Mutating a nanobody against a SPOR domain-containing protein

The target is a SPOR domain-containing protein, and the sequence used here may be only part of it. The site is made mostly of loops, with a few strand and helix residues, and includes a glycine-rich stretch, several basic side chains and a group of tyrosines.

Target sequence: MADWIQDGGHGGTDPGAVAKGNTEKVYTLEAALYVNKRLAEHGIGSDVTRTADTTLAQGARTSTCKKYLKGISHHFNAGGGSGVETIHSIYADGKFEYSIINEFIAAGYPVRPKPVYFKKYGTGDYYYMHRETGACRVTIIEYDFVDGPQSEKIKDKKYREGMYECVVRAICKEEGVPYKPIVQPKPVTAPTSGLYKVQVGAFSQKENADRLAAELKAKGYSTYIVHE

Starting nanobody (VHH): QWQLVESGGGLVQAGGSLRLSCTASGFTIEDYLMGWYRQTAGNEREWVAFIRDDGETEYADSVKGRFTISRDNAKNTVYLQMNSLKPEDTAVYYCATRDDRDLTHKFYWGQGTPVTVSS

The two are predicted to dock like this:
């Protein structure tokens, strides 16, 4: 039962913003898939509007989003400048978007001077992702500018993933779910010097790890199980 | 239908000043991000400055303190005041706008106005 939808902006024949070796559609798919996976690791239900570099028409995108309570439309900005901004519907209060921005500030990423806003056109929302998504509370996030001061930094996958983690943390707070930091495997340190190790499996259930370990022991191998 | 026409480029000595103008037609500049870019031969266009619909401005590090972007909404015109010009500022300068209505980030470009800064 998924409450969230991750929308990677653009795709396929629509590359989004392209500048300085940065292509928006590549990063927006990455962001949507990254956040989706991290939410699943937190037990938070989430789906994506696209799983690959495919063309997704405006109507298909918004019809999918309508099925969910909350959504994020992942984008990168263009036109120069620096820093993240978020956009909410005229019918939303902006608190979730502000929570996202606070995570970016805490992580040391650049932030726009007015990083949370809505935009009207006439009496309604300016952006179609707000007008045409029904009851889904959609956040539009523009992570940074493909052609601005961070154009070289955003090429670094770890730099981008840090931004996506800010979104994950904000969603965890919104859902009341404890955030689980990314845990790097600890090196196995033994009193013996310099062991080269081969990891032969990874399981969510201890019973499956024990089964493989027993199988290898029966074949004459020494085994060691790490739980992380 | 959307058109941008730059003017005001030319030859200037280092340390001098120029004011570029960009007049728009087919849309109201007040509703969109308006920006200046520049391009030297063999290189990609480089962002210089923008002014957003709410009046917020921002500048590339290479031009901060020397260049000022502004607009006159009644004339549908954006300006770039370029002071303390350096030979490195020699480029073709383009006015640009971004159509954001459909999250397309589609850019519309002027024809460009050449600026040469002689030493």
């Amino acid at each position: 039962m998924a409450d969230w939808i991750q929308d990677g902006g653009h795709g396929g024949t629509d590359p989004g913003a392209v500048a300085k070796g940065n292509t928006e559609k590549v990063y927006t798919l990455e962001a949507a898939l990254y956040v989706n996976k991290r939410l699943a690791e937190h037990g938070i239900g989430s789906d994506v509007t696209r799983t690959a570099d495919t063309t997704l028409a405006q109507g298909a995108r918004t019809s999918t989003c309508k099925k969910y309570l909350k959504g994020i439309s992942h984008h990168f900005n263009a036109g120069g400048g620096s820093g993240v901004e978020t956009i909410h519907s005229i019918y939303a209060d902006g608190k979730f978007e502000y929570s996202i921005i606070n995570e970016f500030i805490a992580a040391g990423y650049p932030v726009r001077p007015k990083p949370v806003y809505f935009k009207k056109y006439g009496t309604g929302d300016y952006y179609y992702m707000h007008r045409e998504t029904g009851a889904c509370r959609v956040t539009i996030i523009e992570y940074d500018f493909v052609d601005g001061p961070q154009s070289e930094k955003i090429k670094d996958k770890k730099y981008r993933e840090g931004m996506y983690e800010c979104v994950v943390r904000a969603i965890c707070k919104e859902e009341g779910v404890p955030y689980k930091p990314i845990v790097q495997p600890k090196p196995v340190t033994a009193p013996t010097s310099g062991l080269y190790k081969v990891q032969v499996g990874a399981f969510s259930q201890k019973e499956n790890a024990d089964r493989l370990a027993a199988e290898l022991k029966a074949k004459g191998y020494s085994t060691y199980i790490v739980h992380e | 239908q959307w058109q941008l026409v730059e003017s005001g480029g030319g030859l200037v000595q280092a340390g001098g000043s120029l004011r570029l103008s960009c007049t728009a037609s087919g849309f109201t500049i007040e509703d969109y991000l308006m920006g200046w870019y520049r391009q030297t031969a063999g290189n990609e266009r480089e962002w210089v400055a923008f002014i957003r619909d709410d009046g917020e401005t921002e500048y590339a590090d290479s031009v901060k303190g020397r260049f000022t972007i502004s607009r006159d909404n009644a004339k549908n015109t954006v300006y770039l005041q370029m002071n303390s010009l350096k030979p490195e500022d020699t480029a073709v300068y383009y006015c640009a706008t971004r159509d954001d209505r459909d999250l397309t980030h589609k850019f519309y470009w002027g024809q460009g106005t050449p600026v040469t800064v002689s030493s």

Every structure and binding outcome here is a computational prediction, not an assay result. Numbering runs sequentially along each chain, with no antibody scheme. All mutations are in the binder, and each mutant is compared with its parent, the best design so far.

What is p.Leu103Phe likely to do to binding? Prediction: likely diminish it, so the parent stays.

In the binder's CDR3, Leu103 rests against target His75, Tyr127 and Tyr128, while its backbone hydrogen-bonds to target His10. Phenylalanine keeps all this and reaches target Ile140, but binder Phe50 loses touch with target Gly80. The larger ring may shift how the nanobody sits.

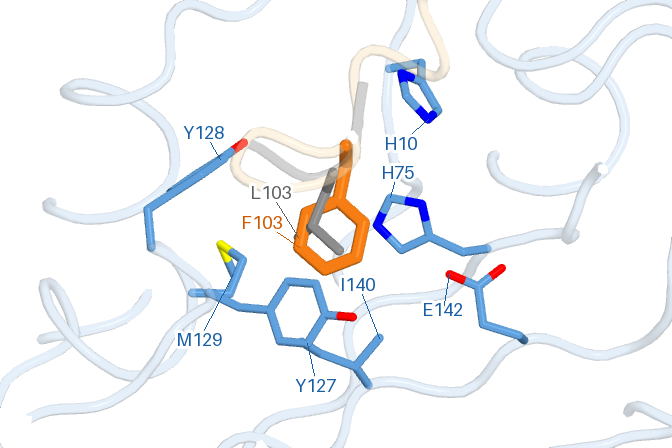
The p.Leu103Phe site, with the old side chain gray, the new one orange and target residues, including His75, Tyr127 and Ile140, blue. Dashes in these pictures mark polar contacts in a single prediction; only those that persist from model to model count as bonds in the text.

Can I order p.Arg98Gln + p.Thr104Tyr + p.His105Leu without worrying about losing binding? Prediction: no, binding likely drops sharply.

Binder Arg98 hydrogen-bonds to target Asn77 and the backbone of target Ala78, whereas binder Thr104 and His105 only graze the surface. The mutant cannot be placed reliably on the target. Disturbing those bonds or adding bulk could be responsible, but the effects cannot be separated.

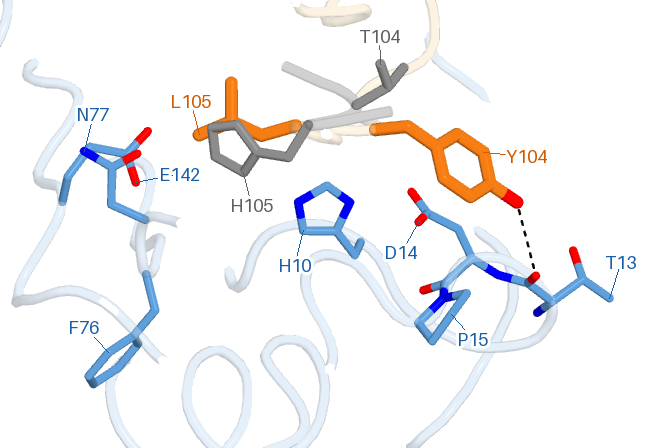
The p.Thr104Tyr and p.His105Leu sites near target His10, Phe76 and Asn77.

Is p.Phe50Leu + p.Asp100Ser + p.Asp102Gln better, worse or the same as the parent? Prediction: far worse.

Binder Phe50 lies across target Gly79, Gly80 and Gly81, whose exposed backbone suits a flat ring. The two aspartates make only glancing contact. No dependable binding arrangement emerges, and the lost ring is a plausible but unproven cause.

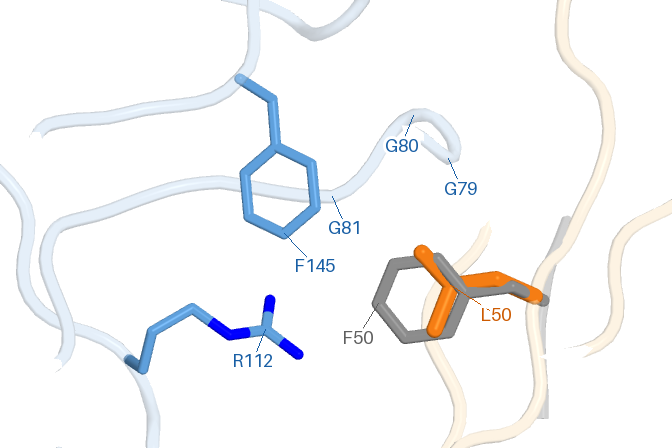
The p.Phe50Leu site beside target Gly79, Gly80 and Gly81.

Is p.Asp54Tyr a stronger or weaker binder than the parent? Prediction: stronger, and it becomes the new parent.

This CDR2 position trades a salt bridge with target Lys114 for packing against the same lysine. Elsewhere, binder Asp100 gains a hydrogen bond and packing with target Tyr127, while binder Phe50 leaves target Gly80. The benefit may therefore arise partly away from the mutation.

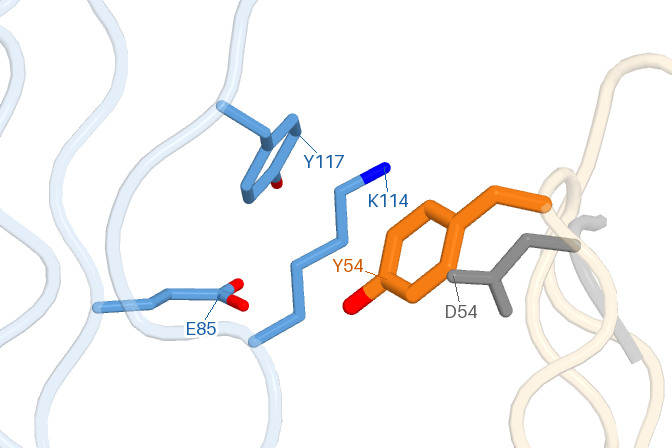
The p.Asp54Tyr site with target Glu85, Lys114 and Tyr117.

What is p.Leu33Arg likely to do to binding? Prediction: likely nothing, so leucine stays.

In CDR1, Leu33 has no steady contact, while arginine hydrogen-bonds to the backbone of target Ala78. CDR3 also gains contacts with target Tyr121 and Tyr126. However, binder Arg98 loses its bond to target Asn77, and binder Phe50 leaves target Gly79 and Gly81. Gains and losses appear to cancel.

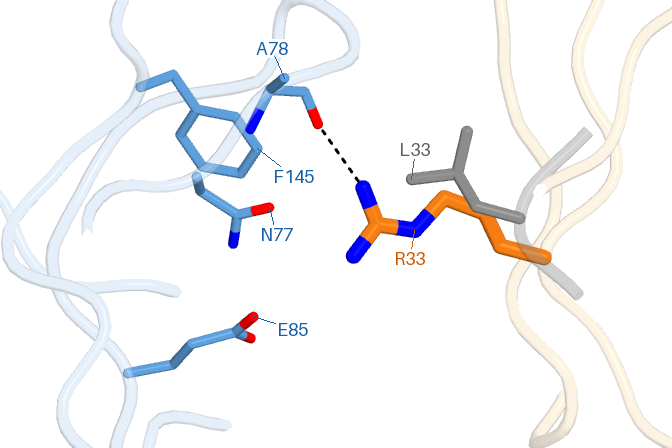
The p.Leu33Arg site with target Asn77, Ala78 and Glu85.

Can I make p.Glu58Asp without sacrificing binding? Prediction: no, binding likely drops.

Binder Glu58 touches target Gly81, hydrogen-bonds to the backbone of target Ser82 and forms a salt bridge with target Arg112. Aspartate keeps only the salt bridge. One carbon shorter, it seems to lack the reach for the rest in this parent.

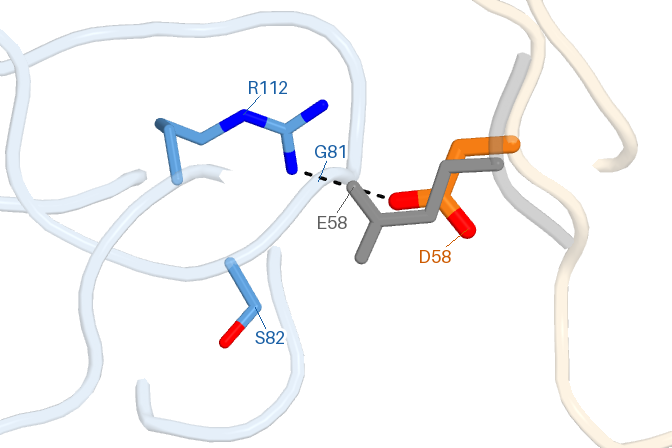
The p.Glu58Asp site with target Gly81, Ser82 and Arg112.

Does p.Tyr54Thr bind better, worse or the same? Prediction: worse, so tyrosine is kept.

Threonine makes no lasting contact where the ring leans on target Lys114, and binder Asp100 loses its hold on target Tyr127. Small and neutral, threonine probably offers the lysine too little.

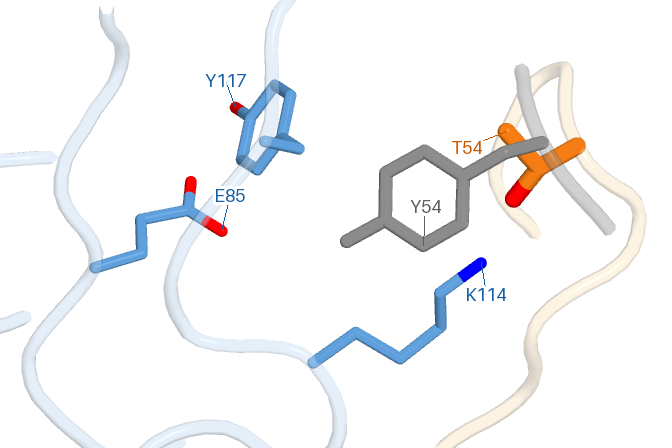
The p.Tyr54Thr site with target Glu85, Lys114 and Tyr117.

Is p.Tyr32Phe + p.Asp100Gly + p.Leu103Val stronger or weaker than the parent? Prediction: much weaker.

Binder Tyr32 only brushes target Tyr126, but binder Asp100 hydrogen-bonds to target Tyr126 and Tyr127, and binder Leu103 nestles among target His75, Tyr127, Tyr128, Met129 and Ile140. The mutant yields no trustworthy complex. Glycine removes a side chain and valine shortens another, so either could contribute.

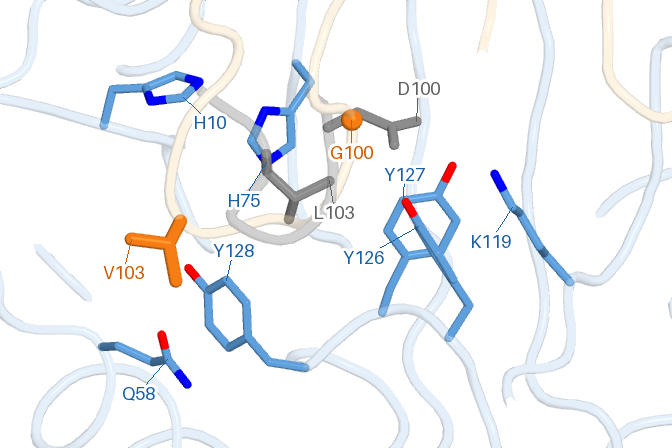
The p.Asp100Gly and p.Leu103Val sites, laid onto the parent's pose, near target His75, Tyr126 and Tyr127.

What is p.Glu56Asp + p.Glu58Asp + p.Arg98Lys likely to do to binding? Prediction: likely enhance it, and all three carry forward.

Each mutation preserves charge. Binder Asp56 keeps the salt bridge to target Arg112, though it loses contact with target Pro113 and sits near the like-charged target Glu85. Binder Asp58 now retains all the glutamate's contacts and also packs against that arginine, as the backbone of binder Thr57 gains a bond to it. Binder Lys98 maintains the bonds to target Asn77 and Ala78.

CDR2 may settle more snugly around the arginine, although binder Arg52 loses a bond to target Tyr117. Since p.Glu58Asp alone is unfavorable, its companions apparently alter or outweigh its effect.

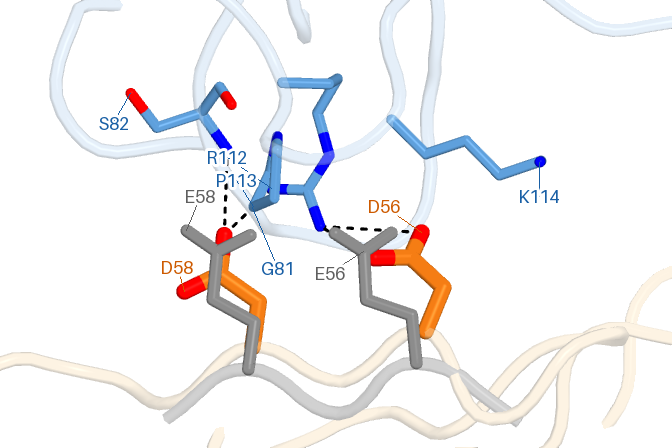
The p.Glu56Asp and p.Glu58Asp sites with target Ser82, Arg112 and Pro113.

Can I order p.Asp56Leu and expect binding to hold? Prediction: no, it likely falls steeply.

Leucine cannot replace the aspartate's salt bridge to target Arg112, and the mutant has no convincing placement. That charge pair seems to matter more than any relief from repulsion by target Glu85.

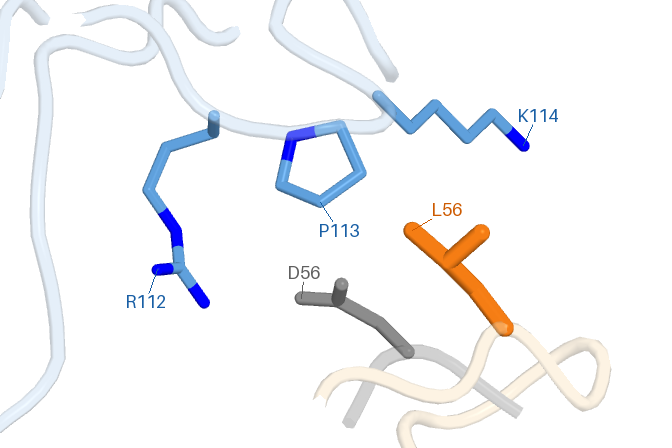
The p.Asp56Leu site with target Arg112, Pro113 and Lys114.

Is the reversion p.Tyr54Asp better, worse or the same as the parent? Prediction: better, making it the new parent.

The restored aspartate hardly meets target Lys114, where tyrosine packs. Elsewhere, binder Leu33 reaches target Gly79, while framework residues Tyr37 and Trp47 gain a hydrogen bond to target Asp147 and packing on target Pro149, respectively. Hydrogen bonds to target Arg112, Lys119 and Tyr126 are lost. Local contacts do not explain the gain, and the preference here seems to depend on the surrounding sequence.

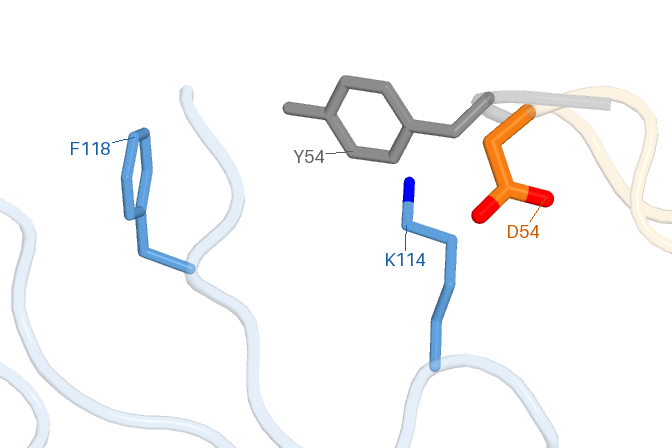
The p.Tyr54Asp site with target Lys114 and Phe118.

Is p.Asp58Leu a stronger or weaker binder? Prediction: far weaker.

Binder Asp58 engages target Gly81, Ser82 and Arg112. Leucine has a similar branched shape but cannot form a salt bridge or side-chain hydrogen bond, which may be why no reliable complex is found.

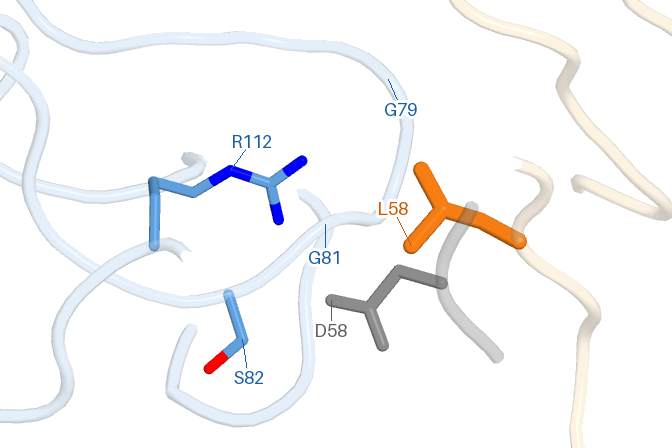
The p.Asp58Leu site with target Gly81, Ser82 and Arg112.

What is p.Leu103Trp likely to do to binding? Prediction: likely diminish it.

Tryptophan adds packing against target His10, Tyr128 and Met129 but gives up the backbone hydrogen bond to that histidine. Binder His105 also loses its bond to target Phe76 and its contact with target Asn77. As with phenylalanine, extra bulk seems to cost contacts elsewhere.

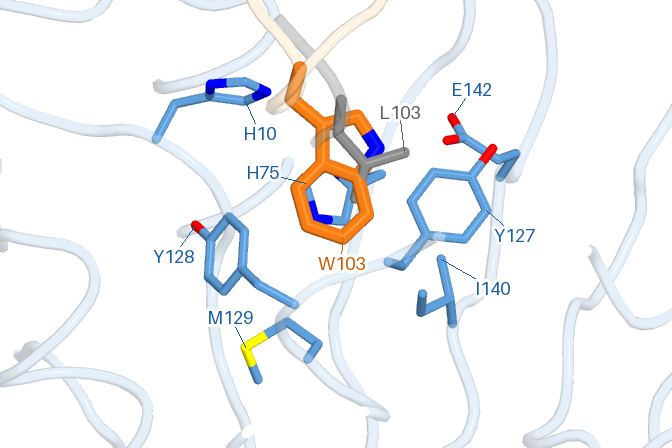
The p.Leu103Trp site with target His10, His75, Tyr128 and Met129.

Can I make p.Lys98Arg without losing binding? Prediction: no, binding likely drops, so lysine stays.

Both side chains hydrogen-bond to target Asn77 and Ala78, but with arginine, binder His105 no longer rests on that asparagine. The slimmer lysine may leave more room. This single change supports a contribution from lysine to the earlier triple mutant.

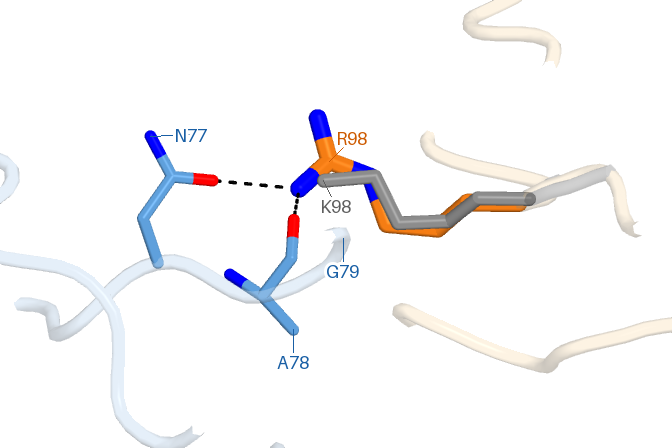
The p.Lys98Arg site with target Asn77, Ala78 and Gly79.

Does p.Arg52Pro bind better, worse or the same? Prediction: worse.

Binder Arg52 forms a salt bridge with target Glu85, despite lying near the positive target Arg112. Proline has no stable contact, and the interface rearranges: binder Tyr37 switches from target Asp147 to target Gly79, and binder Trp47 loses its bond to that glycine. Both the missing charge and proline's constrained backbone could matter.

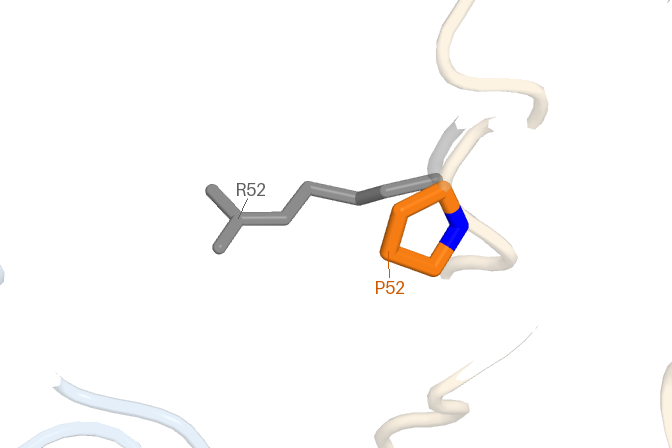
The p.Arg52Pro site, with the parent laid onto the new pose and no target residue close enough to draw.

Is p.Leu103Ser stronger or weaker than the parent? Prediction: much weaker.

Leucine's packing on target His75, Tyr127 and Ile140 disappears, along with its backbone bond to target His10. Serine merely skims target Asp14, Gln58 and Tyr128. It is probably too small and polar to anchor CDR3 here.

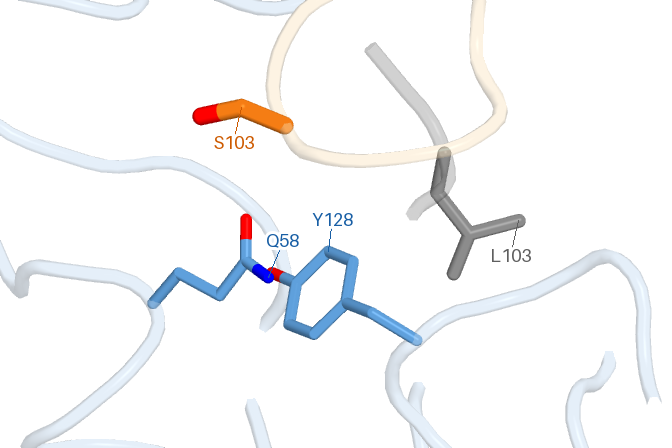
The p.Leu103Ser site, with the parent laid onto the new pose, near target Gln58 and Tyr128.

What is p.Leu33Trp + p.Arg52Glu + p.Phe107Leu likely to do to binding? Prediction: likely diminish it greatly.

Binder Leu33 and Phe107 both lie against target Gly79, with the ring also covering target Ala78. The mutations reshape this packing and put an acid where binder Arg52 pairs with target Glu85. The mutant's placement is too uncertain to interpret, and no single mutation can be blamed.

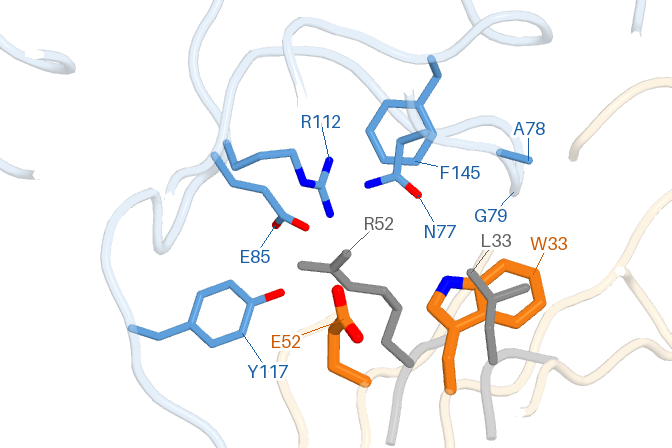
The p.Leu33Trp and p.Arg52Glu sites with target Gly79, Glu85 and Arg112.

The best design overall is p.Glu56Asp + p.Glu58Asp + p.Arg98Lys, with binder position 54 back at its original aspartate. Its interface is confidently modelled, and it is predicted to bind far better than the starting nanobody.

Final sequence: QWQLVESGGGLVQAGGSLRLSCTASGFTIEDYLMGWYRQTAGNEREWVAFIRDDGDTDYADSVKGRFTISRDNAKNTVYLQMNSLKPEDTAVYYCATKDDRDLTHKFYWGQGTPVTVSS

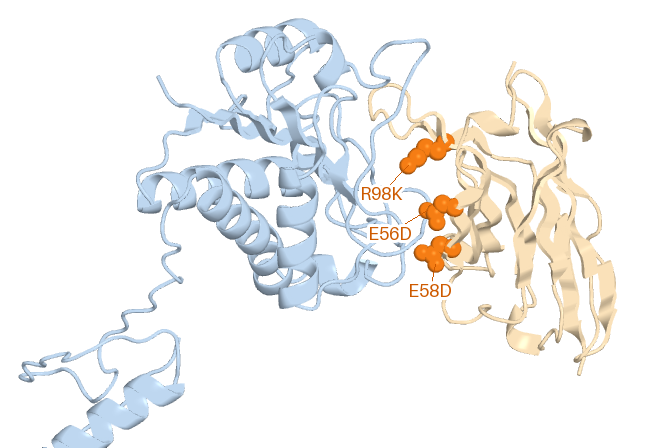
The whole final complex, with the target pale blue, the binder pale orange and side chains that differ from the start as orange spheres.

So what does this target want? In CDR2, the predictions favor acids at binder positions 56 and 58 facing target Arg112, best as two aspartates alongside binder Lys98, and arginine at 52 facing target Glu85. In CDR3, they favor lysine over arginine at 98 for target Asn77 and Ala78, and leucine at 103 against target His75, Tyr127 and Ile140. Binder Trp47, Phe50 and Phe107 cover the glycine-rich loop with aromatic rings, though none is tested alone.

The predictions argue against replacing either of those acids with leucine, putting proline at 52, or moving 103 to a large aromatic or a small polar residue. At binder position 54, threonine fares poorly, and the choice between aspartate and tyrosine depends on the rest of the design.